# Substitutions in a minibinder against a Demequina DUF952 protein

The target was a DUF952 domain-containing protein from Demequina.

Target sequence: MNLENREYYYHLALAEFWPPAPGEPYEQSTIDSTLQQEGYIHLSRASQVRHVADKFYKGREDVILLTIDSELLDSRVEFEKSPDHELPFPHLFGPIMQRAVIHTDRVQLDEDGLLLLDQLLPV

Starting minibinder: MSAKEEYKKLKKLLKELKKEYPKGDPILLKRTKEKGGKKITYIKAGIILENSVLTYSFEDGKLVKEEVYVDNPDEEVAELILKLAKQ

Computed backbone of the complex, before any changes:
Amino acid sequence: MNLENREYYYHLALAEFWPPAPGEPYEQSTIDSTLQQEGYIHLSRASQVRHVADKFYKGREDVILLTIDSELLDSRVEFEKSPDHELPFPHLFGPIMQRAVIHTDRVQLDEDGLLLLDQLLPV
Amino acid sequence: MSAKEEYKKLKKLLKELKKEYPKGDPILLKRTKEKGGKKITYIKAGIILENSVLTYSFEDGKLVKEEVYVDNPDEEVAELILKLAKQ
């Protein structure tokens, strides 16, 4: 798999904000905030997605998981410790340009807390 | 076997695997595509462990297990997501 030392990040986006209009950047952050309000967009590693979904997106059916190729981001990423998780979270200090999102899935938590990724859009 | 039966069985399997690996992160991937006017559904279950990723799917009605030992499970999860999307 790893012929390249690529990092992948993930972001939980509400369907009303993804995708932006063609050519426009994505500028939301966690469910109730924006890049402008926070100063960064909150991202996740794969092992952190379920935690974020459980904390902020439980019960929703309008959430899209963005799979992000870090090599395609235009702004710096800094890892910041949060009291809610043992590993630091990636924070993106700028918008997500649409080219950086290489894949999307609908995501839900089921009644047992299992993370379900389902294809919402044609590839 | 129907996609509904596969989904149900794989979901149950992940619940049992979570009991065996309490610190594991379970994930269920599902893709439904149309080919030749028919819907085809691909389902893969996975559990993310410290130094490996276990995956399970049904192929021709048979349960297939794969285990990949990796230093960085997040990279393997990204590969699984992308690979299933290409089917």

All structures and outcomes below were predicted by computation, and none was tested experimentally.

## Candidate 1

The binder received Lys30 to Gln, Asp74 to Glu and Glu75 to Ser. Lys30 and Asp74 had formed salt bridges with target Asp118 and Arg45, respectively, while Glu75 grazed target Arg6. In a word, the prediction was worse, and by a wide margin. No reliable complex emerged. Disturbing both salt bridges may have been responsible, although no substitution was tested alone.

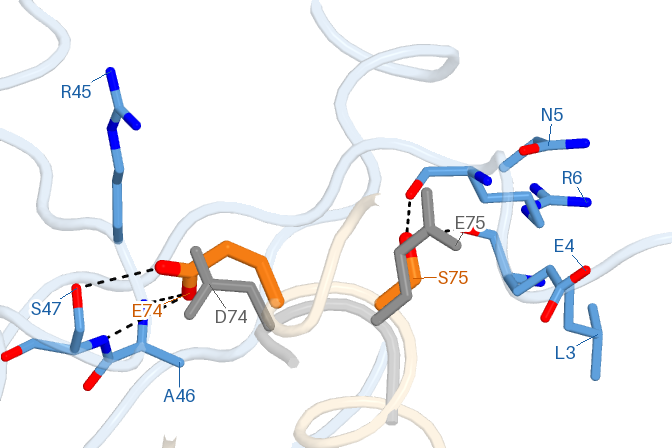
Asp74 to Glu and Glu75 to Ser near target Arg6, Arg45 and Ser47, with old side chains gray, new ones orange and target residues blue. Only one of the repeated predictions is pictured each time, with dashes for its possible hydrogen bonds; only those that persist from model to model count as bonds in the text.

## Candidate 2

Leu28 to Trp was paired with Ala85 to Leu. In the binder's first strand, Leu28 had rested against target Leu114 and Leu116 and made backbone hydrogen bonds with Leu115 and Leu117. Ala85 had brushed target His103. In silico, the pair sharply lowered affinity. The binding mode became uncertain, perhaps because the bulky indole crowded the paired strands.

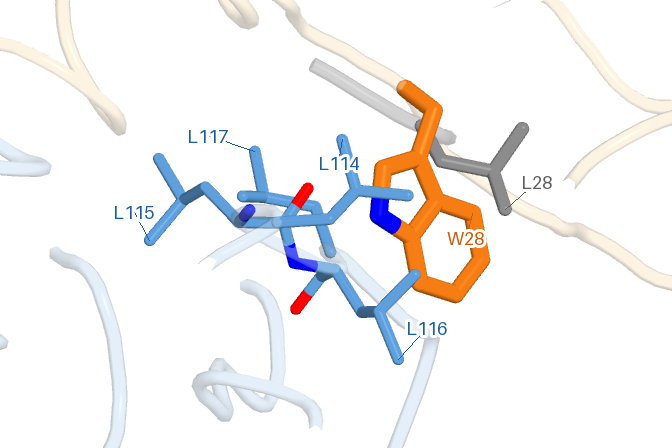
Leu28 to Trp, overlaid on the baseline pose beside target Leu114 through Leu117.

## Candidate 3

Pro26 to Thr replaced a first-strand residue that lay against target Leu114. Relative to the baseline, this made a much poorer predicted binder, with no dependable placement on the target. Proline's rigid, nonpolar ring probably both shaped the strand and suited the leucine.

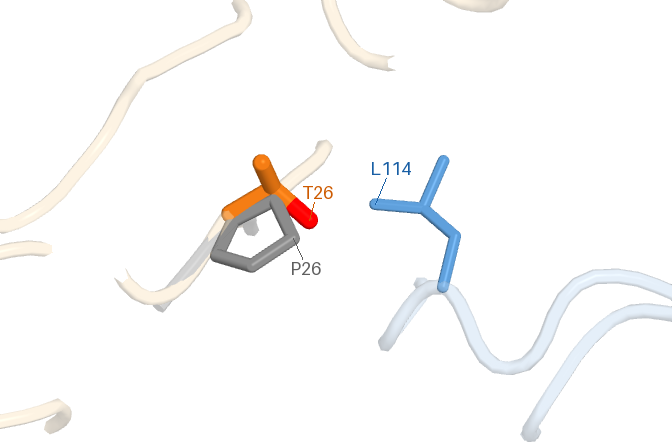
Pro26 to Thr, overlaid on the baseline pose beside target Leu114.

## Candidate 4

This candidate combined Arg31 to Val, Glu75 to Arg and Ile81 to Gly. Arg31 had made polar bonds with target His103, Asp105 and Gln119, and Glu75 had grazed target Arg6. Ile81, in the second helix, had nestled against target Tyr10, His103 and Leu117. When introduced, the substitutions severely impaired predicted binding, and no credible complex remained. Glycine may have left a cavity and weakened the helix, while valine could not replace arginine's polar bonds.

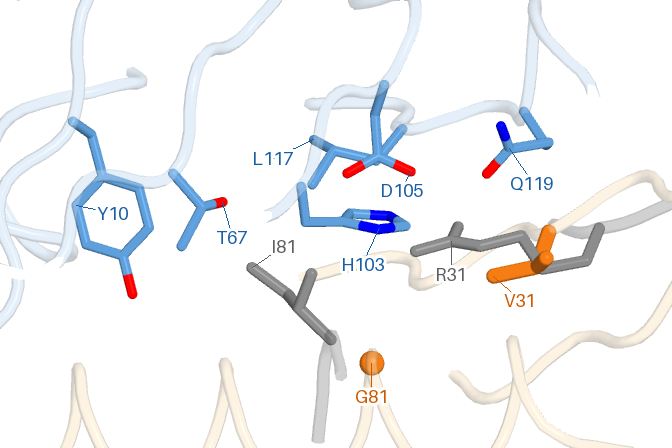
Arg31 to Val and Ile81 to Gly, overlaid on the baseline pose near target Tyr10, His103, Asp105 and Gln119.

## Candidate 5

Asp25 to Glu lengthened a first-strand side chain that had only skimmed target Ser47 and Arg50. With this substitution, the complex was expected to be far more stable. Glu25 settled against both residues and formed a salt bridge with Arg50, suggesting that the extra methylene brought the charge within reach. This candidate became the baseline.

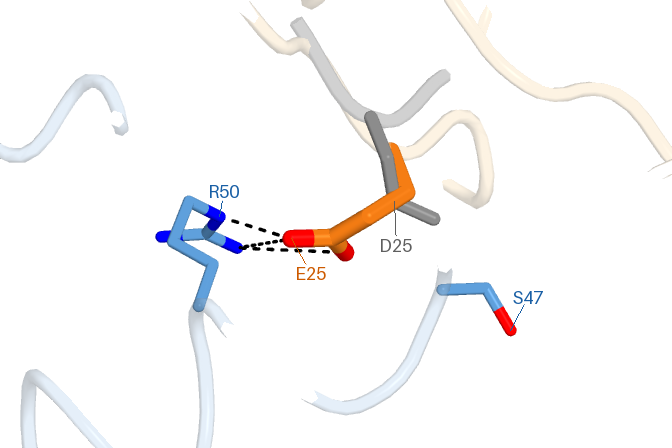
Asp25 to Glu beside target Ser47 and Arg50.

## Candidate 6

The substitutions were Leu29 to Ala, Thr55 to Ser and Glu75 to Gln. Leu29 had leaned on target Leu117, and Thr55 had no persistent target contact. Glu75 now lay against target Glu7 and hydrogen-bonded to the Tyr8 backbone. The computed verdict, in a word, was better.

Gln75 kept those contacts, added a hydrogen bond to the target Arg6 backbone and packed against Tyr8. Ala29 only brushed Leu117, and Ser55 made no lasting contact. Elsewhere, binder Lys15 gained a salt bridge with target Asp110, while binder Lys11 lost one with Asp112 and binder Asp74 lost a hydrogen bond to the Ala46 backbone. A neutral amide plausibly suited the neighborhood of Glu7 better than an acid, but its contribution was not isolated. All three substitutions were carried forward.

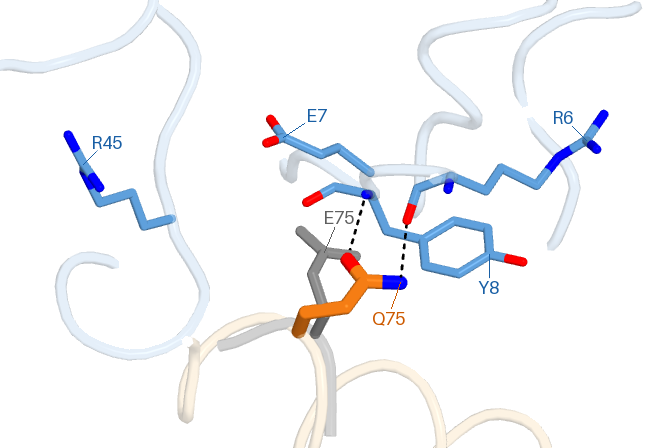
Glu75 to Gln beside target Arg6, Glu7 and Tyr8.

## Candidate 7

Arg31 to Val, Ile81 to Ala and Ala85 to Lys were applied together. Arg31 had hydrogen-bonded to target Gln119, Ile81 had touched target Leu117, and Ala85 had grazed target His103 and Gln119. In silico, affinity fell steeply, and the binder could not be placed with confidence. As in candidate 4, valine at 31 accompanied a smaller residue at 81, so their effects could not be separated.

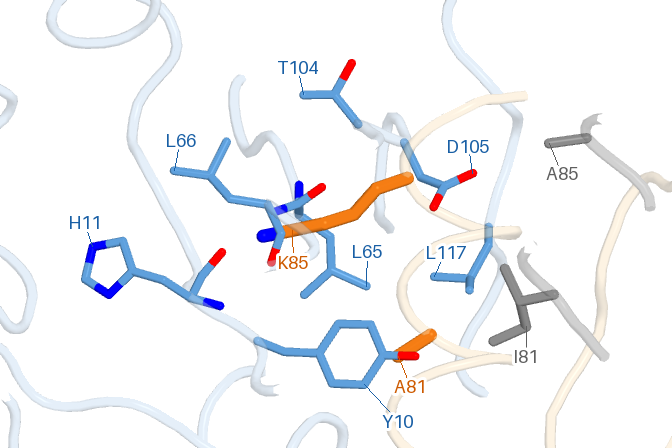
Ile81 to Ala and Ala85 to Lys, overlaid on the baseline pose near target Tyr10, Asp105 and Leu117.

## Candidate 8

Arg31 to Thr was paired with Gly46 to Ala. Arg31 had packed against and hydrogen-bonded to target Gln119, whereas binder Gly46, in the second strand, had no steady target contact. Relative to the baseline, the pair produced a better predicted binder. Thr31 preserved both interactions, and the new alanine made no lasting contact, so the contacts did not explain the gain. Both new residues may have steadied the binder's strands. Both entered the baseline.

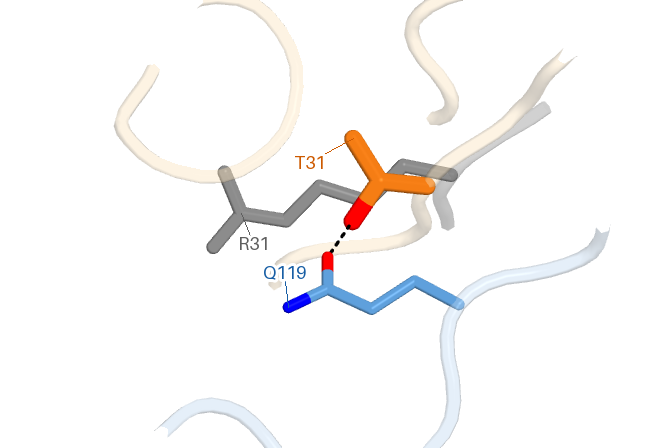
Arg31 to Thr beside target Gln119.

## Candidate 9

This candidate carried Ile27 to Phe, Asp74 to Asn and Ala85 to Lys. Ile27 had sat against target Leu115 and Leu117. Asp74 had touched target Arg45 and hydrogen-bonded to Ser47, while Ala85 brushed target His103 and Gln119. Their introduction greatly impaired modelled binding and left no trustworthy complex. An oversized ring between the leucines, or a lost negative charge near Arg45, could have contributed.

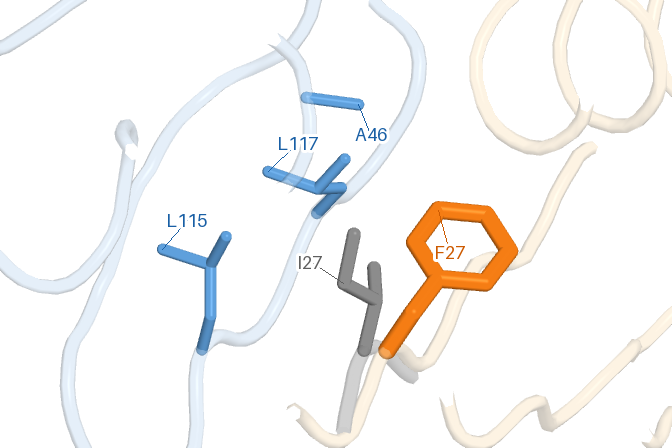
Ile27 to Phe, overlaid on the baseline pose near target Ala46, Leu115 and Leu117.

## Candidate 10

The binder received Lys15 to Phe, Lys33 to Ile and Leu82 to Gln. Lys15, in the first helix, had formed salt bridges with target Asp110, Glu111 and Asp112. Lys33 had grazed target Gln119, and Leu82 had rested on target Tyr8, Ile102 and His103. With these substitutions, the complex was predicted to be far less stable, and its geometry was unresolved. Removing a positive charge from an acidic patch and putting an amide on a largely nonpolar one were both plausible causes.

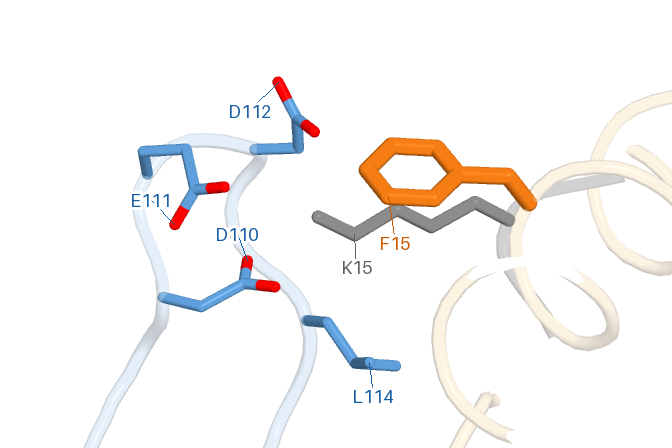
Lys15 to Phe, overlaid on the baseline pose near target Asp110, Glu111 and Asp112.

## Candidate 11

Leu82 to Phe alone altered the second-helix residue that met target Tyr8, Ile102 and His103. Put briefly, the prediction was much worse. The binder shifted, and Phe82 held no steady target contact. Binder Asp74 lost its hydrogen bonds to target Ser47, and binder Gln75 lost its bond to the Tyr8 backbone. The ring apparently did not fit where leucine had, so hydrophobicity alone seemed insufficient.

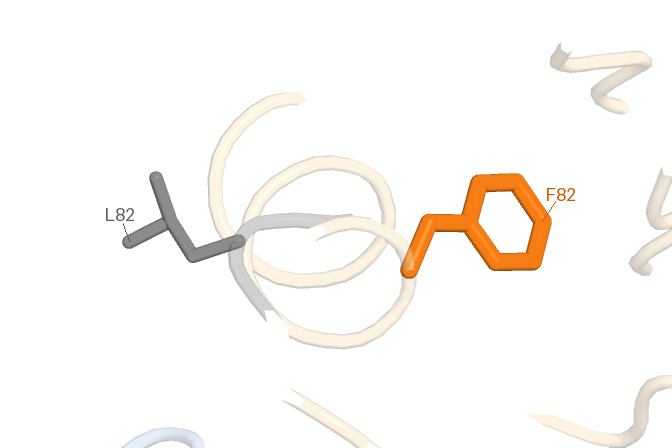
Leu82 to Phe, with the old binder overlaid on the new pose and no target residue close enough to draw.

## Candidate 12

Ile27 to Leu was combined with Ala78 to Gln. Ile27 had contacted target Leu115 and Leu117, and Ala78 had sat against target Tyr8 and Tyr10. In silico, the pair greatly reduced affinity, yielding no convincing arrangement. Glutamine may have been too large beside the tyrosines, or the strand may have needed isoleucine's branching.

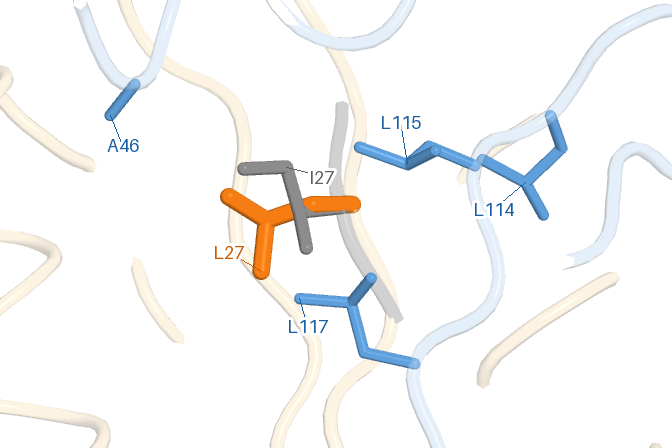
Ile27 to Leu, overlaid on the baseline pose near target Leu115 and Leu117.

## Candidate 13

The substitutions were Ala29 to Glu and Gln75 to Tyr. Ala29 had skimmed target Leu117, while Gln75 had touched target Glu7 and Tyr8 and hydrogen-bonded to the latter's backbone. Compared with the baseline, this was a far poorer predicted binder, with no reliable placement. An acid beside Leu117 or the loss of glutamine's amide might have been the cause.

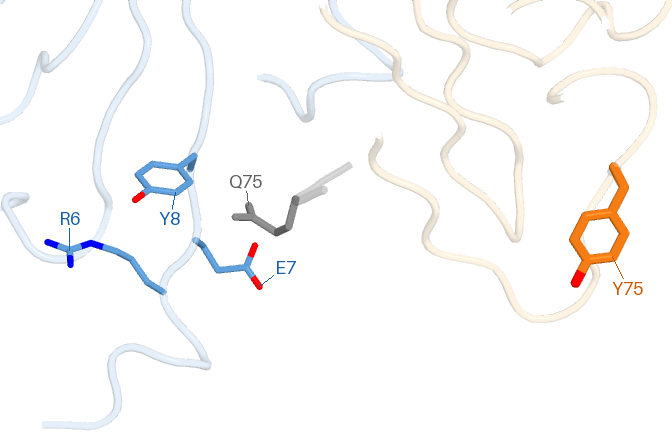
Gln75 to Tyr, overlaid on the baseline pose near target Arg6, Glu7 and Tyr8.

## Candidate 14

Lys33 to Arg changed a first-strand residue that only grazed target Gln119. Once introduced, it had essentially no effect on predicted binding. Arg33 made no persistent target contact, consistent with a peripheral position. The baseline kept its lysine.

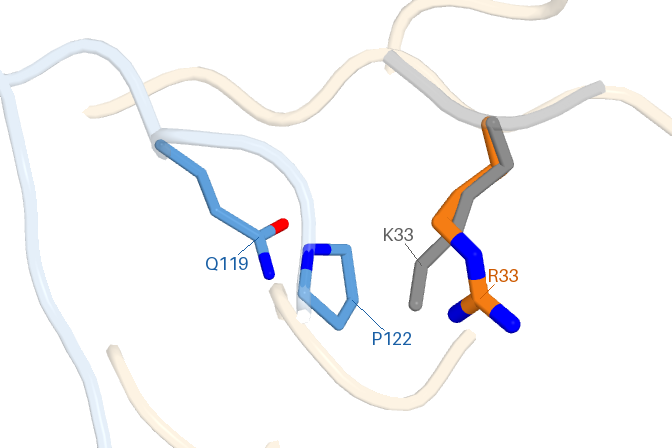
Lys33 to Arg near target Gln119 and Pro122.

## Candidate 15

Lys15 to Tyr was paired with Gln75 to Arg. Lys15 had engaged target Asp110, Glu111 and Asp112, and Gln75 had contacted target Glu7 and Tyr8. With both substitutions, the complex was expected to be much less stable, and no dependable structure emerged. As in candidate 10, an aromatic residue at 15 could not supply the salt bridges, although it was again accompanied by another change.

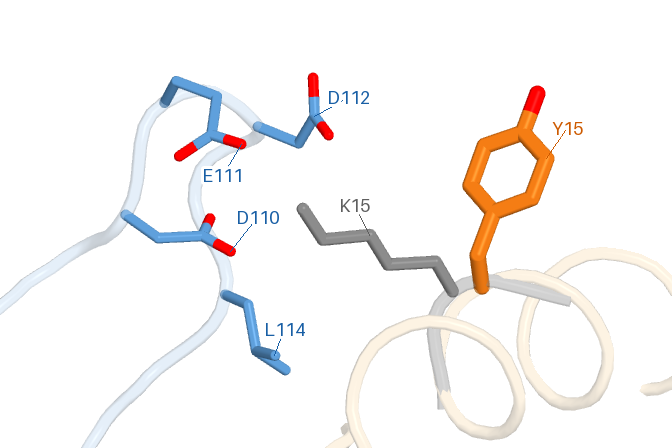
Lys15 to Tyr, overlaid on the baseline pose near target Asp110, Glu111 and Asp112.

## Candidate 16

Ala29 to Asp replaced a residue in slight contact with target Leu117. In short, the computed result was far worse, and the binding mode was uncertain. Leucine and alanine had both been accommodated here, whereas neither candidate carrying an acid held up. This suggested that negative charge was unwelcome beside Leu117 and near target Asp118.

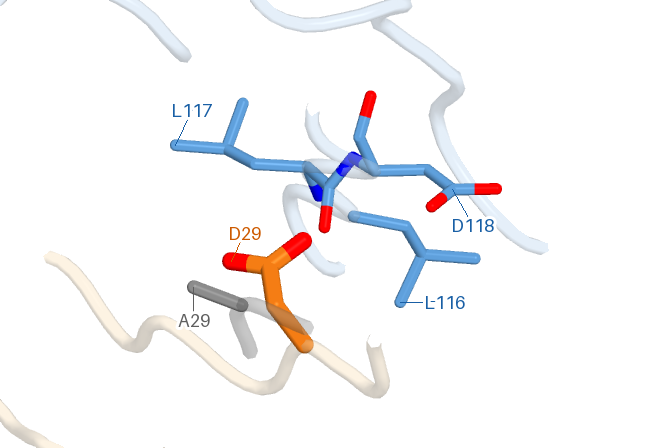
Ala29 to Asp, overlaid on the baseline pose near target Leu116, Leu117 and Asp118.

## Best design and the target's preferences

Candidate 8 was the best design, predicted to bind far better than the starting minibinder through a confidently modelled interface. It carried Asp25 to Glu, Leu29 to Ala, Arg31 to Thr, Gly46 to Ala, Thr55 to Ser and Glu75 to Gln.

Final sequence: MSAKEEYKKLKKLLKELKKEYPKGEPILAKTTKEKGGKKITYIKAAIILENSVLSYSFEDGKLVKEEVYVDNPDQEVAELILKLAKQ

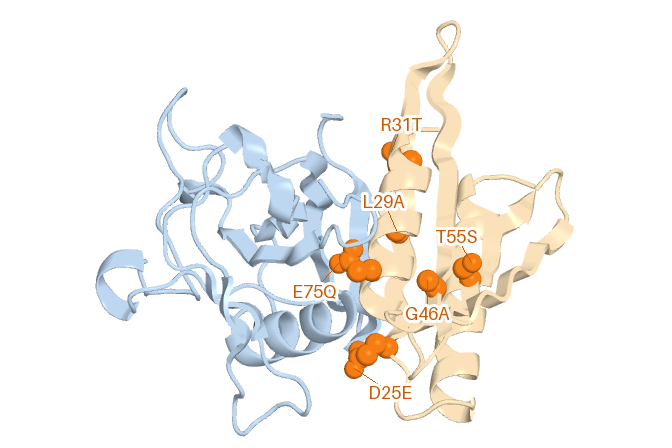
The final complex, with the target pale blue, the binder pale orange and side chains that differ from the start as orange spheres.

The predictions favored a binder strand paired with the target's Leu114 to Gln119 segment. Binder Leu28 and Lys30 supplied backbone hydrogen bonds, Pro26, Ile27 and Leu28 covered the leucines, and Thr31 hydrogen-bonded to Gln119. Complementary charges flanked this core: binder Lys11 and Lys15 faced the acidic Asp110 to Asp112 stretch, Lys30 met Asp118, and Glu25 reached Arg50, the clearest single gain.

On the binder's second helix, the predictions favored Asp74 beside target Arg45 and Ser47, a neutral amide at 75 beside Glu7 and Tyr8, a small Ala78 against Tyr8 and Tyr10, and Leu82 against Tyr8, Ile102 and His103.

The clearest substitutions to avoid were threonine at 26, aspartate at 29 and phenylalanine at 82, each strongly disfavored alone. Aromatic residues at 15, 27 or 28 and smaller residues at 81 also fared poorly, but only in combinations, so the case against them was less certain.